# Minibinder variants against the Corynebacterium tail terminator

The target is the tail terminator from Corynebacterium.

Target sequence: MNGVAAQAVAVQAIQEALAVPASTRFPPKQMRPREFVVVSRIGGGADDWALKTPRFLIECYGLSESDAERLADRVWETWSALRAPAPISSGYADNNLTRYDNPDTEHVRFQFTGGLRLRR

Starting binder sequence: SSEEEERRRLKRRLRRFFREHIDEGRELLKWFLENVKGMDLEAAGYPDFDNMSAEDIIRLLERYIDEVLRFFKDWLRDNQ

This is the structural model for those sequences.
């Protein structure tokens, strides 16, 4: 599994679990959804014979603070509870939510970092 | 139902957008395939995506139209 596939796995897992737009880059400015999640790879542990352990920044955007926080709570809980589908073995969060606005958008952002354990 | 009727209406809007604004449509589809589907366009058989014909782009849209709609539903509702 290559690095592009790891981000795609994470994006698909969020979309399937929550029916929320998710992507690895900001949506186009003119076509930005009211709520969305951006997942970007930030590193990971060394791979071993059985598992890859990519880590991600998970950014959750909404048009108000309450909407963004509610979305982020759902994403955090979903991510932390991921156990399927293949190749996902498990998900985990490194921390809880942090509000950290993105100056390039009027959306409010809550974010956390976390990882996946992916079966080779 | 009214949800299925809206879904059909939004698909018609999306197809019309691509037909009438093919350059913008091509860029939208490229962004979607790369950043939502995680597709490496060259490896997937589209090494010259930017020069694909309008007919080919619309054919490719139809393959992914349900997913594209789900992602851009709010925009389609709000902007036409």
């Amino acid at each position: 599994m290559n690095g592009v596939a790891a981000q795609a796995v994470a994006v698909q897992a969020i979309q399937e679990a929550l029916a929320v737009p998710a992507s690895t880059r900001f949506p186009p400015k003119q076509m930005r959804p009211r709520e969305f999640v951006v997942v970007s790879r930030i590193g990971g542990g060394a791979d071993d014979w059985a598992l890859k352990t990519p880590r991600f920044l998970i950014e959750c955007y909404g048009l108000s603070e309450s909407d963004a926080e509610r979305l982020a709570d759902r994403v955090w809980e979903t991510w932390s509870a991921l156990r399927a589908p293949a190749p996902i073995s498990s998900g985990y969060a490194d921390n809880n939510l942090t509000r950290y606005d993105n100056p390039d958008t009027e959306h409010v952002r809550f974010q956390f970092t976390g990882g996946l354990r992916l079966r080779r | 139902s009214s949800e299925e009727e809206e879904r059909r209406r939004l698909k018609r809007r999306l197809r019309r957008f691509f037909r009438e604004h093919i350059d913008e449509g091509r860029e939208l589809l490229k962004w979607f395939l790369e950043n939502v589907k995680g597709m490496d366009l060259e490896a997937a058989g589209y090494p010259d995506f930017d020069n694909m014909s309008a007919e080919d782009i619309i054919r490719l849209l139809e393959r992914y139209i349900d997913e594209v709609l789900r992602f851009f539903k709010d925009w389609l509702r709000d902007n036409q």

All structures and outcomes here are computed predictions, untested by experiment.

## Helix 2 and the target's Ser23–Pro28 stretch

Round 1 applies p.Trp31Gln/p.Asn35Leu to the starting binder, the initial baseline, and the modelled interface deteriorates sharply. In the baseline, Trp31 on binder helix 2 lies against target Ser23, Phe26, Pro27 and Pro28 and hydrogen-bonds to the Phe26 backbone. Binder Asn35 hydrogen-bonds with target Thr24 and rests on Arg25. The variant cannot be placed reliably, and either change could be responsible.

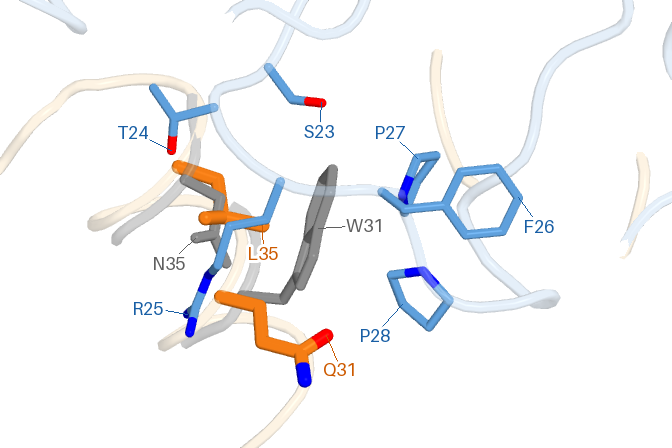
The p.Trp31Gln/p.Asn35Leu sites, with old side chains in gray, new ones in orange and target Ser23 through Pro28 in blue. Only one of the repeated predictions is pictured each time, with dashes for its possible hydrogen bonds; the text counts only contacts that most of the models share.

Round 2 tests p.Trp31Leu alone, again with a large deterioration. No dependable binding arrangement emerges. Leucine is hydrophobic, but it probably cannot replace the broad indole face that tryptophan presents to the target's prolines.

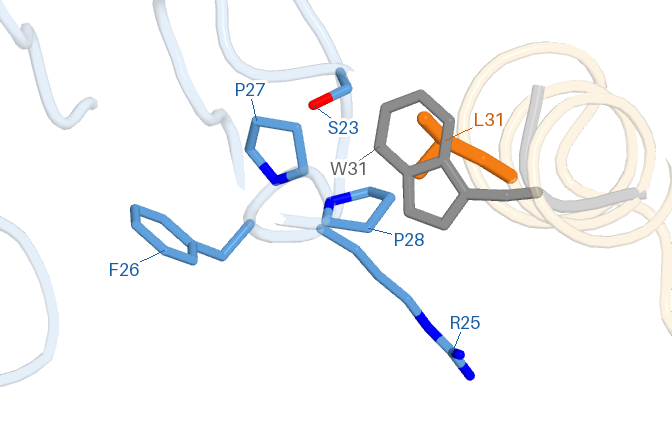
The p.Trp31Leu change beside target Ser23, Phe26, Pro27 and Pro28.

With p.Lys37Val in round 3, the modelled interface is essentially unchanged. Either side chain at this helix 2 position only grazes target Ala8 and Gln12, which suggests that the charge contributes little. The baseline keeps lysine.

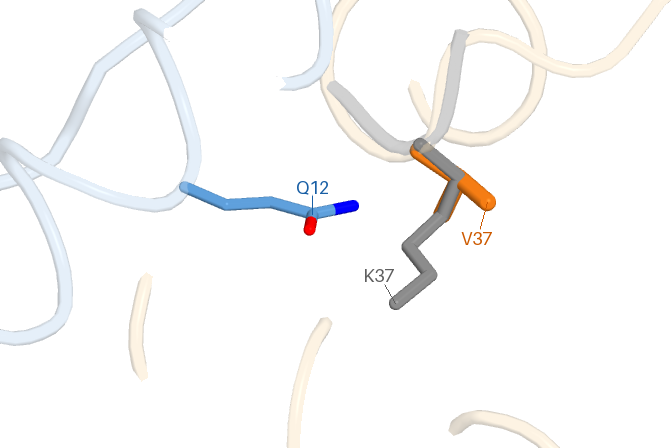
The p.Lys37Val change near target Gln12.

## The binder helices along target Pro21–Arg34

Round 4 introduces p.Asp74Tyr/p.Trp75Leu on helix 3, and the modelled interface holds level. Binder Asp74 has a salt bridge to target Arg34 and a hydrogen bond to its backbone, which tyrosine trades for packing against target Pro33, Arg34 and Leu63. Binder Trp75 touches target Met31 and bonds to the Gln30 backbone, whereas leucine simply rests on Gln30. Among other shifts, binder Glu24 gains a hydrogen bond to target Gln30. Gains and losses may cancel, and neither change is kept.

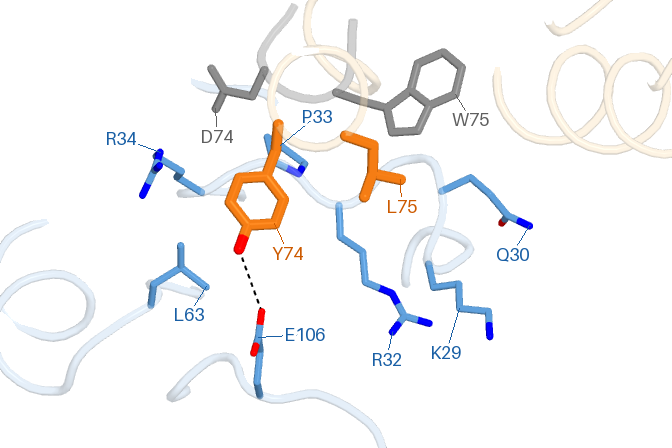
The p.Asp74Tyr/p.Trp75Leu pair with target Gln30, Pro33, Arg34 and Leu63.

In round 5, p.Trp31Glu/p.Phe71Asp makes the modelled interface deteriorate severely. Binder Phe71, on helix 3, normally covers target Pro21, Ala22, Ser23, Pro27 and Pro33, next to the patch under binder Trp31. With both rings replaced, the binder has no credible placement. Burying carboxylates against this largely nonpolar surface is probably costly, though the two effects cannot be separated.

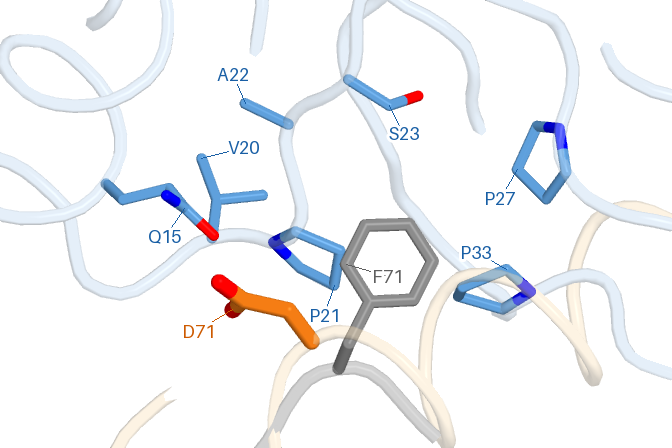
The p.Phe71Asp change, laid onto the baseline pose, among target Pro21, Ala22, Ser23, Pro27 and Pro33.

Round 6 makes the single change p.Trp31Asp, and the deterioration is again large. The model offers no trustworthy complex. A short, charged side chain presumably cannot span the target surface from Ser23 to Pro28, and tryptophan stays.

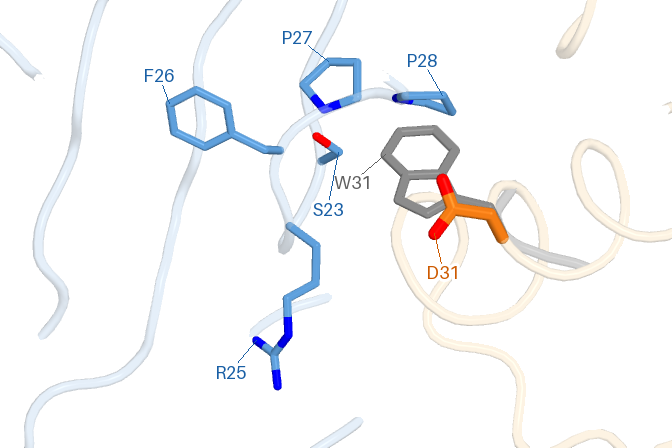
The p.Trp31Asp variant superimposed on the baseline pose, with target Ser23 and Arg25 through Pro28.

The pair p.Phe17Ile/p.Val36Leu in round 7 causes a steep deterioration of the modelled interface. In the baseline, Phe17 on helix 1 touches target Met31, and Val36 on helix 2 sits against target Ser23. Both replacements remain hydrophobic, yet the binder's position becomes uncertain, so shape may matter at one or both sites.

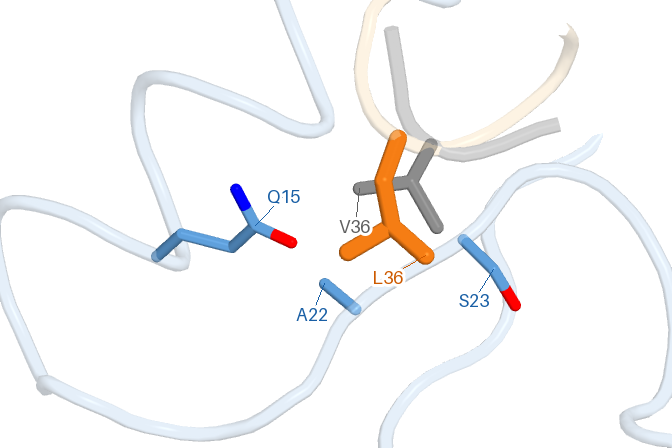
The p.Val36Leu change beside target Gln15, Ala22 and Ser23.

Round 8 tries p.Phe71Val, and the modelled interface deteriorates. Where the ring packed broadly, valine only brushes target Gln15, Pro21 and Pro33, and binder Asp74 loses its salt bridge to target Arg34. Valine appears too short to fill the site. The starting design remains the baseline.

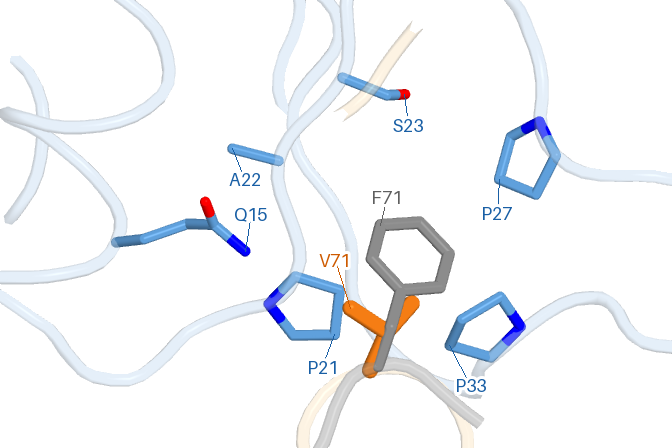
The p.Phe71Val change with target Gln15, Pro21, Pro27 and Pro33.

Round 9 tries p.Phe71Met, and the modelled interface improves greatly. Methionine packs against target Pro21 and Met31. Elsewhere, binder Glu24 gains a hydrogen bond to target Gln30, and binder Leu28 reaches target Pro28 and Gln30. Binder Phe17 leaves target Met31, while binder Trp31 and Trp75 lose their hydrogen bonds to the target backbone. A long, flexible, nonpolar side chain may fill the site while letting the helices settle differently against the loop. This variant becomes the baseline.

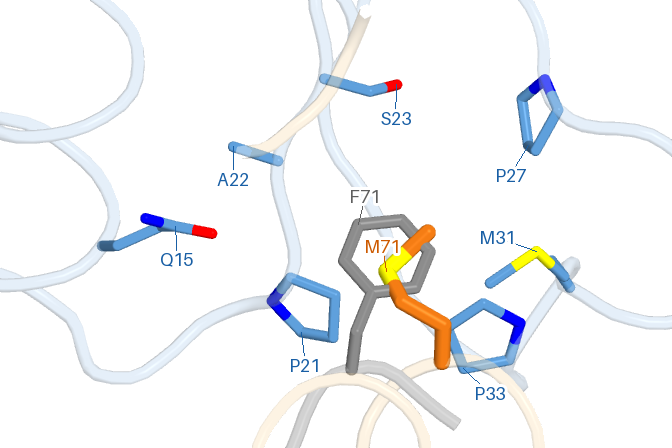
The p.Phe71Met change with target Pro21, Pro27, Met31 and Pro33.

## Contacts around target Thr24–Met31

In round 10, p.Glu34Gln/p.Asn35Ser leads to a large deterioration of the modelled interface. Binder Glu34 only skims target Thr24, while glutamine hydrogen-bonds to target Arg25. Serine at binder position 35 keeps the backbone bonds to Thr24 and also bonds to Arg25, but lacks asparagine's side-chain bond to Thr24. Binder Glu24 and Leu28 lose touch with target Gln30. The new bonds may draw the binder out of register, though neither change is tested alone.

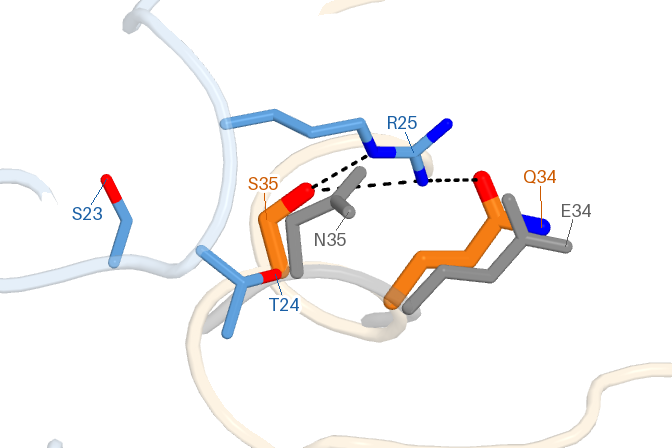
The p.Glu34Gln/p.Asn35Ser pair facing target Ser23, Thr24 and Arg25.

Round 11 combines p.Trp31Gln/p.Phe72Ile, and the modelled interface deteriorates drastically. In the current baseline, Trp31 covers target Ser23, Pro27, Pro28 and Met31, while Phe72 on helix 3 meets target Gln30 and Met31. The variant finds no reliable placement. Given the earlier rounds, losing tryptophan could be enough, so the effect of isoleucine is unknown.

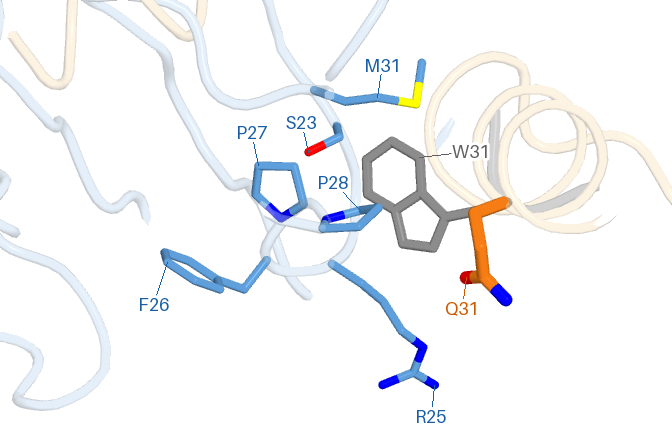
The p.Trp31Gln change, overlaid on the baseline pose, with target Ser23, Pro27, Pro28 and Met31.

Under p.Trp75Phe in round 12, the modelled interface stays about the same. Both rings lean on target Gln30, so the larger indole and its NH seem dispensable here. The change is not carried forward.

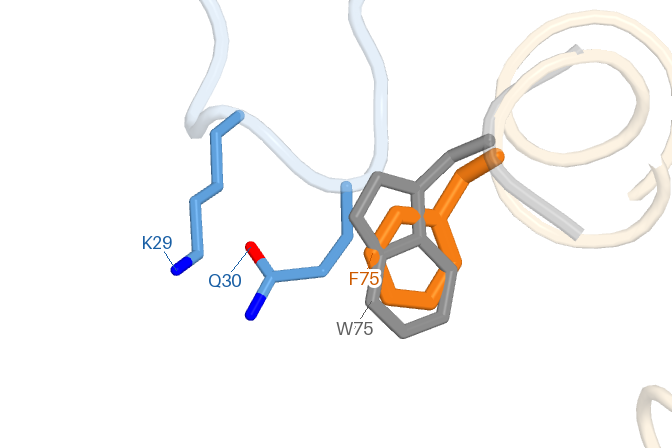
The p.Trp75Phe change next to target Lys29 and Gln30.

Round 13 brings p.Trp31His and a severe deterioration of the modelled interface. No well-defined complex is predicted. Histidine is aromatic and can donate a hydrogen bond, but it is probably too small and polar to cover the target's prolines and Met31.

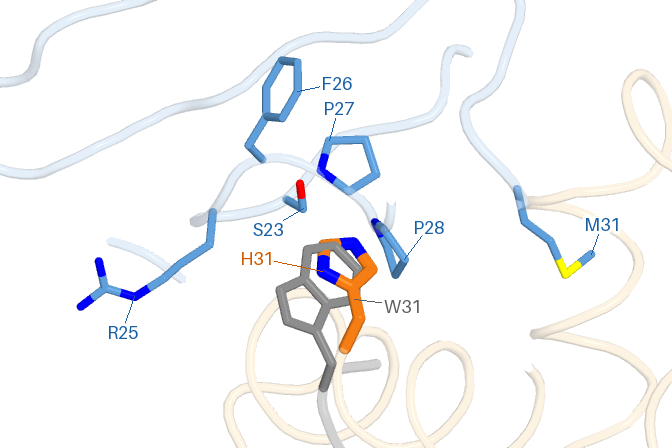
The p.Trp31His change against target Ser23, Pro27, Pro28 and Met31.

With p.Trp75Gln in round 14, the modelled interface deteriorates strongly. Glutamine leaves target Gln30 for Met31 and Arg32, bonding to the Arg32 backbone, and binder Glu24 and Leu28 also part from Gln30. Because phenylalanine and, in a paired change, leucine are tolerated, a sizeable hydrophobic group against target Gln30 may be what this position needs.

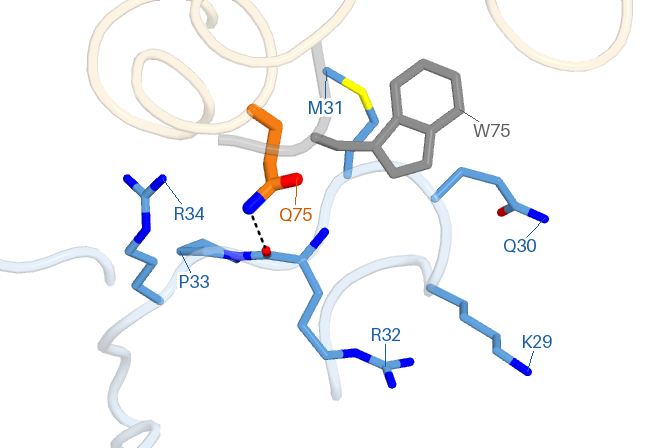
The p.Trp75Gln change along target Lys29 through Arg34.

## The loop's flanks and the Gln30–Met31 patch

Round 15 pairs p.Val36His/p.Asp74Trp, and the modelled interface deteriorates. Histidine exchanges valine's contact with target Ser23 for hydrogen bonds to target Gln15 and the Ala22 backbone. Tryptophan keeps aspartate's packing against target Pro33 and Arg34 but loses its salt bridge and hydrogen bond. Binder Asn35 also loses a backbone bond to target Thr24, and binder Met71 leaves target Pro21. Added bulk at either site may displace these neighbours.

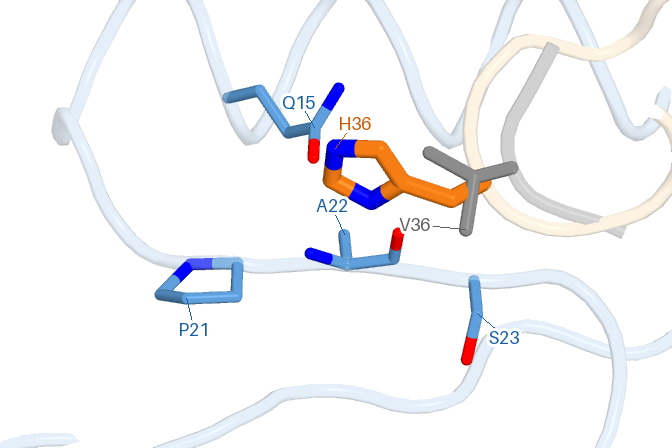
The p.Val36His change with target Gln15, Pro21, Ala22 and Ser23.

In round 16, p.Asp78Tyr produces a large deterioration. Near the end of binder helix 3, aspartate hardly reaches target Arg34, whereas tyrosine packs against it. Among the accompanying shifts, binder Glu24 loses its bond to target Gln30, and binder Trp31 and Phe32 lose target Met31. Accommodating a ring at the edge may tilt the binder away from more central contacts.

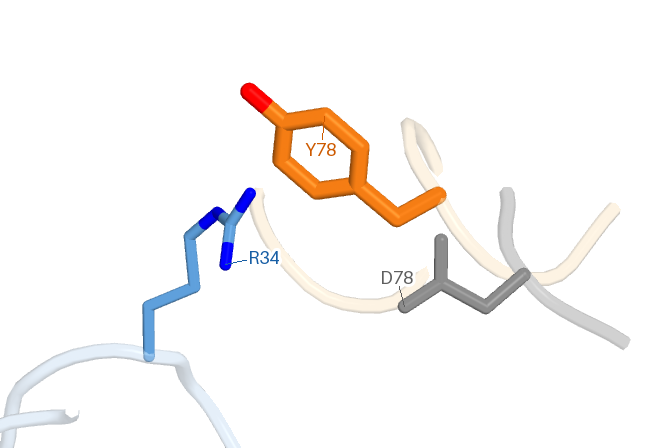
The p.Asp78Tyr change beside target Arg34.

Round 17 applies p.Glu24Thr/p.Val36Gln, and the modelled interface deteriorates sharply. These helix 2 positions normally supply a hydrogen bond to target Gln30 and packing against target Ser23, respectively. Threonine may be too short for the former, or glutamine too large for the latter, but without a dependable model of the complex the cause remains open.

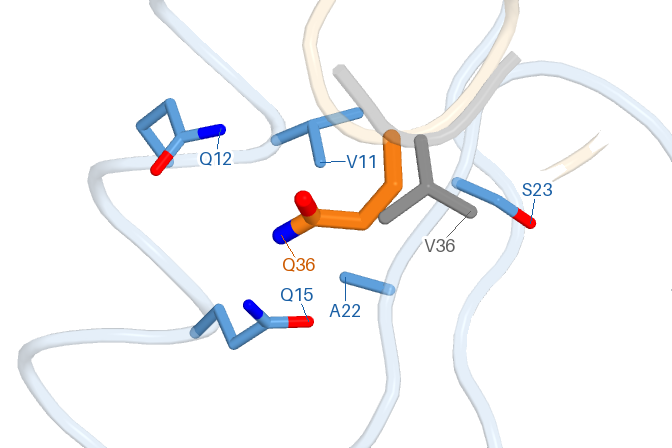
The p.Val36Gln change near target Val11, Gln12, Gln15, Ala22 and Ser23.

After p.Asp78Ala in round 18, the modelled interface is much as before. Aspartate's marginal contact with target Arg34 gives way to no persistent contact, suggesting that the charge is unnecessary and that tyrosine's penalty comes from bulk. The round 9 design remains the baseline.

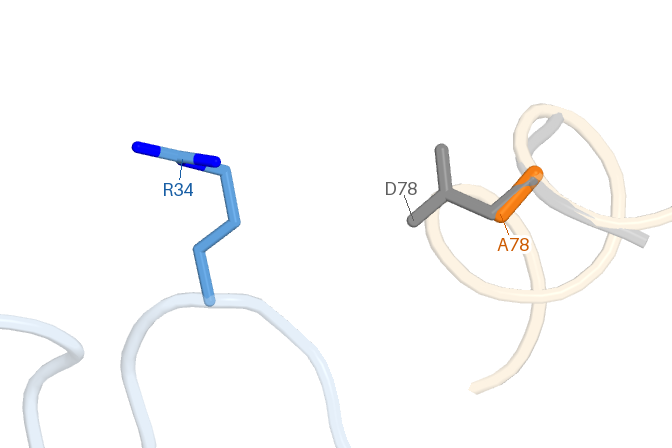
The p.Asp78Ala change with target Arg34.

Round 19 introduces p.Arg70Met/p.Phe72Met, and the modelled interface improves. On binder helix 3, Arg70 only glances off target Pro21 and Pro33, while methionine packs against Pro21. Binder Met72 keeps phenylalanine's contacts with target Gln30 and Met31. An uncharged side chain plausibly suits the proline ring better, but either change could supply the gain. Both are carried forward.

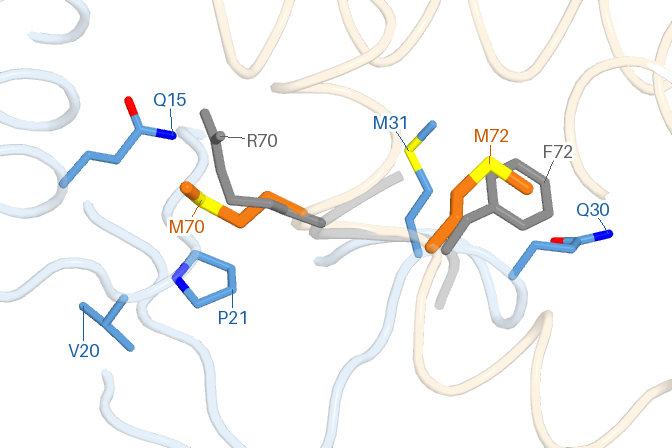
The p.Arg70Met/p.Phe72Met pair with target Pro21, Gln30 and Met31.

## The interface as a whole

The best design in the series carries p.Arg70Met/p.Phe71Met/p.Phe72Met, and its modelled interface is confidently predicted and greatly improved over the start.

Final binder sequence: SSEEEERRRLKRRLRRFFREHIDEGRELLKWFLENVKGMDLEAAGYPDFDNMSAEDIIRLLERYIDEVLMMMKDWLRDNQ

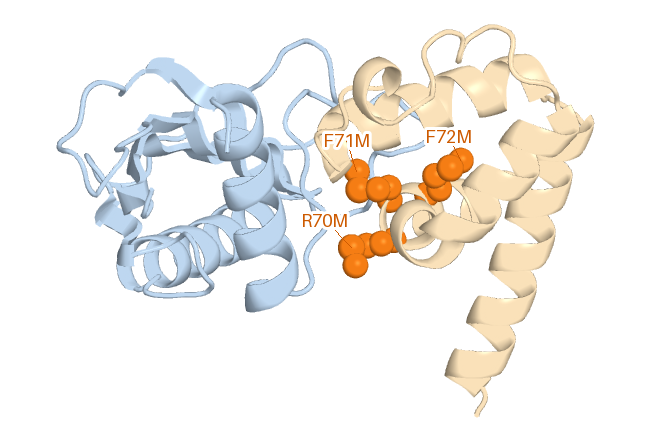
The whole final complex, with the target in pale blue, the binder in pale orange and side chains that differ from the start as orange spheres.

The predictions favor a binder that holds the target's Pro21–Arg34 loop with helices 2 and 3. On helix 2, they call for tryptophan at position 31, covering target Pro27, Pro28 and Met31 with support from binder Leu28 and Phe32. They also favor keeping Asn35 bonded to target Thr24, Glu24 bonded to target Gln30 and a compact Val36 against target Ser23, although these positions are varied only in paired changes.

On helix 3, the clearest preference is for methionine at 71, between target Pro21 and Met31, with methionines at 70 and 72 favored as a pair. Position 75 suits a sizeable hydrophobic side chain against target Gln30. Binder Asp74 engages target Pro33 and Arg34, though a salt bridge there does not appear essential.

For predicted binding, the changes to avoid are smaller or charged replacements for binder Trp31, a short side chain at 71, a polar one such as glutamine at 75 and a bulky ring at 78. New contacts at the rim appear to be a poor trade when they loosen the hold on target Gln30 and Met31.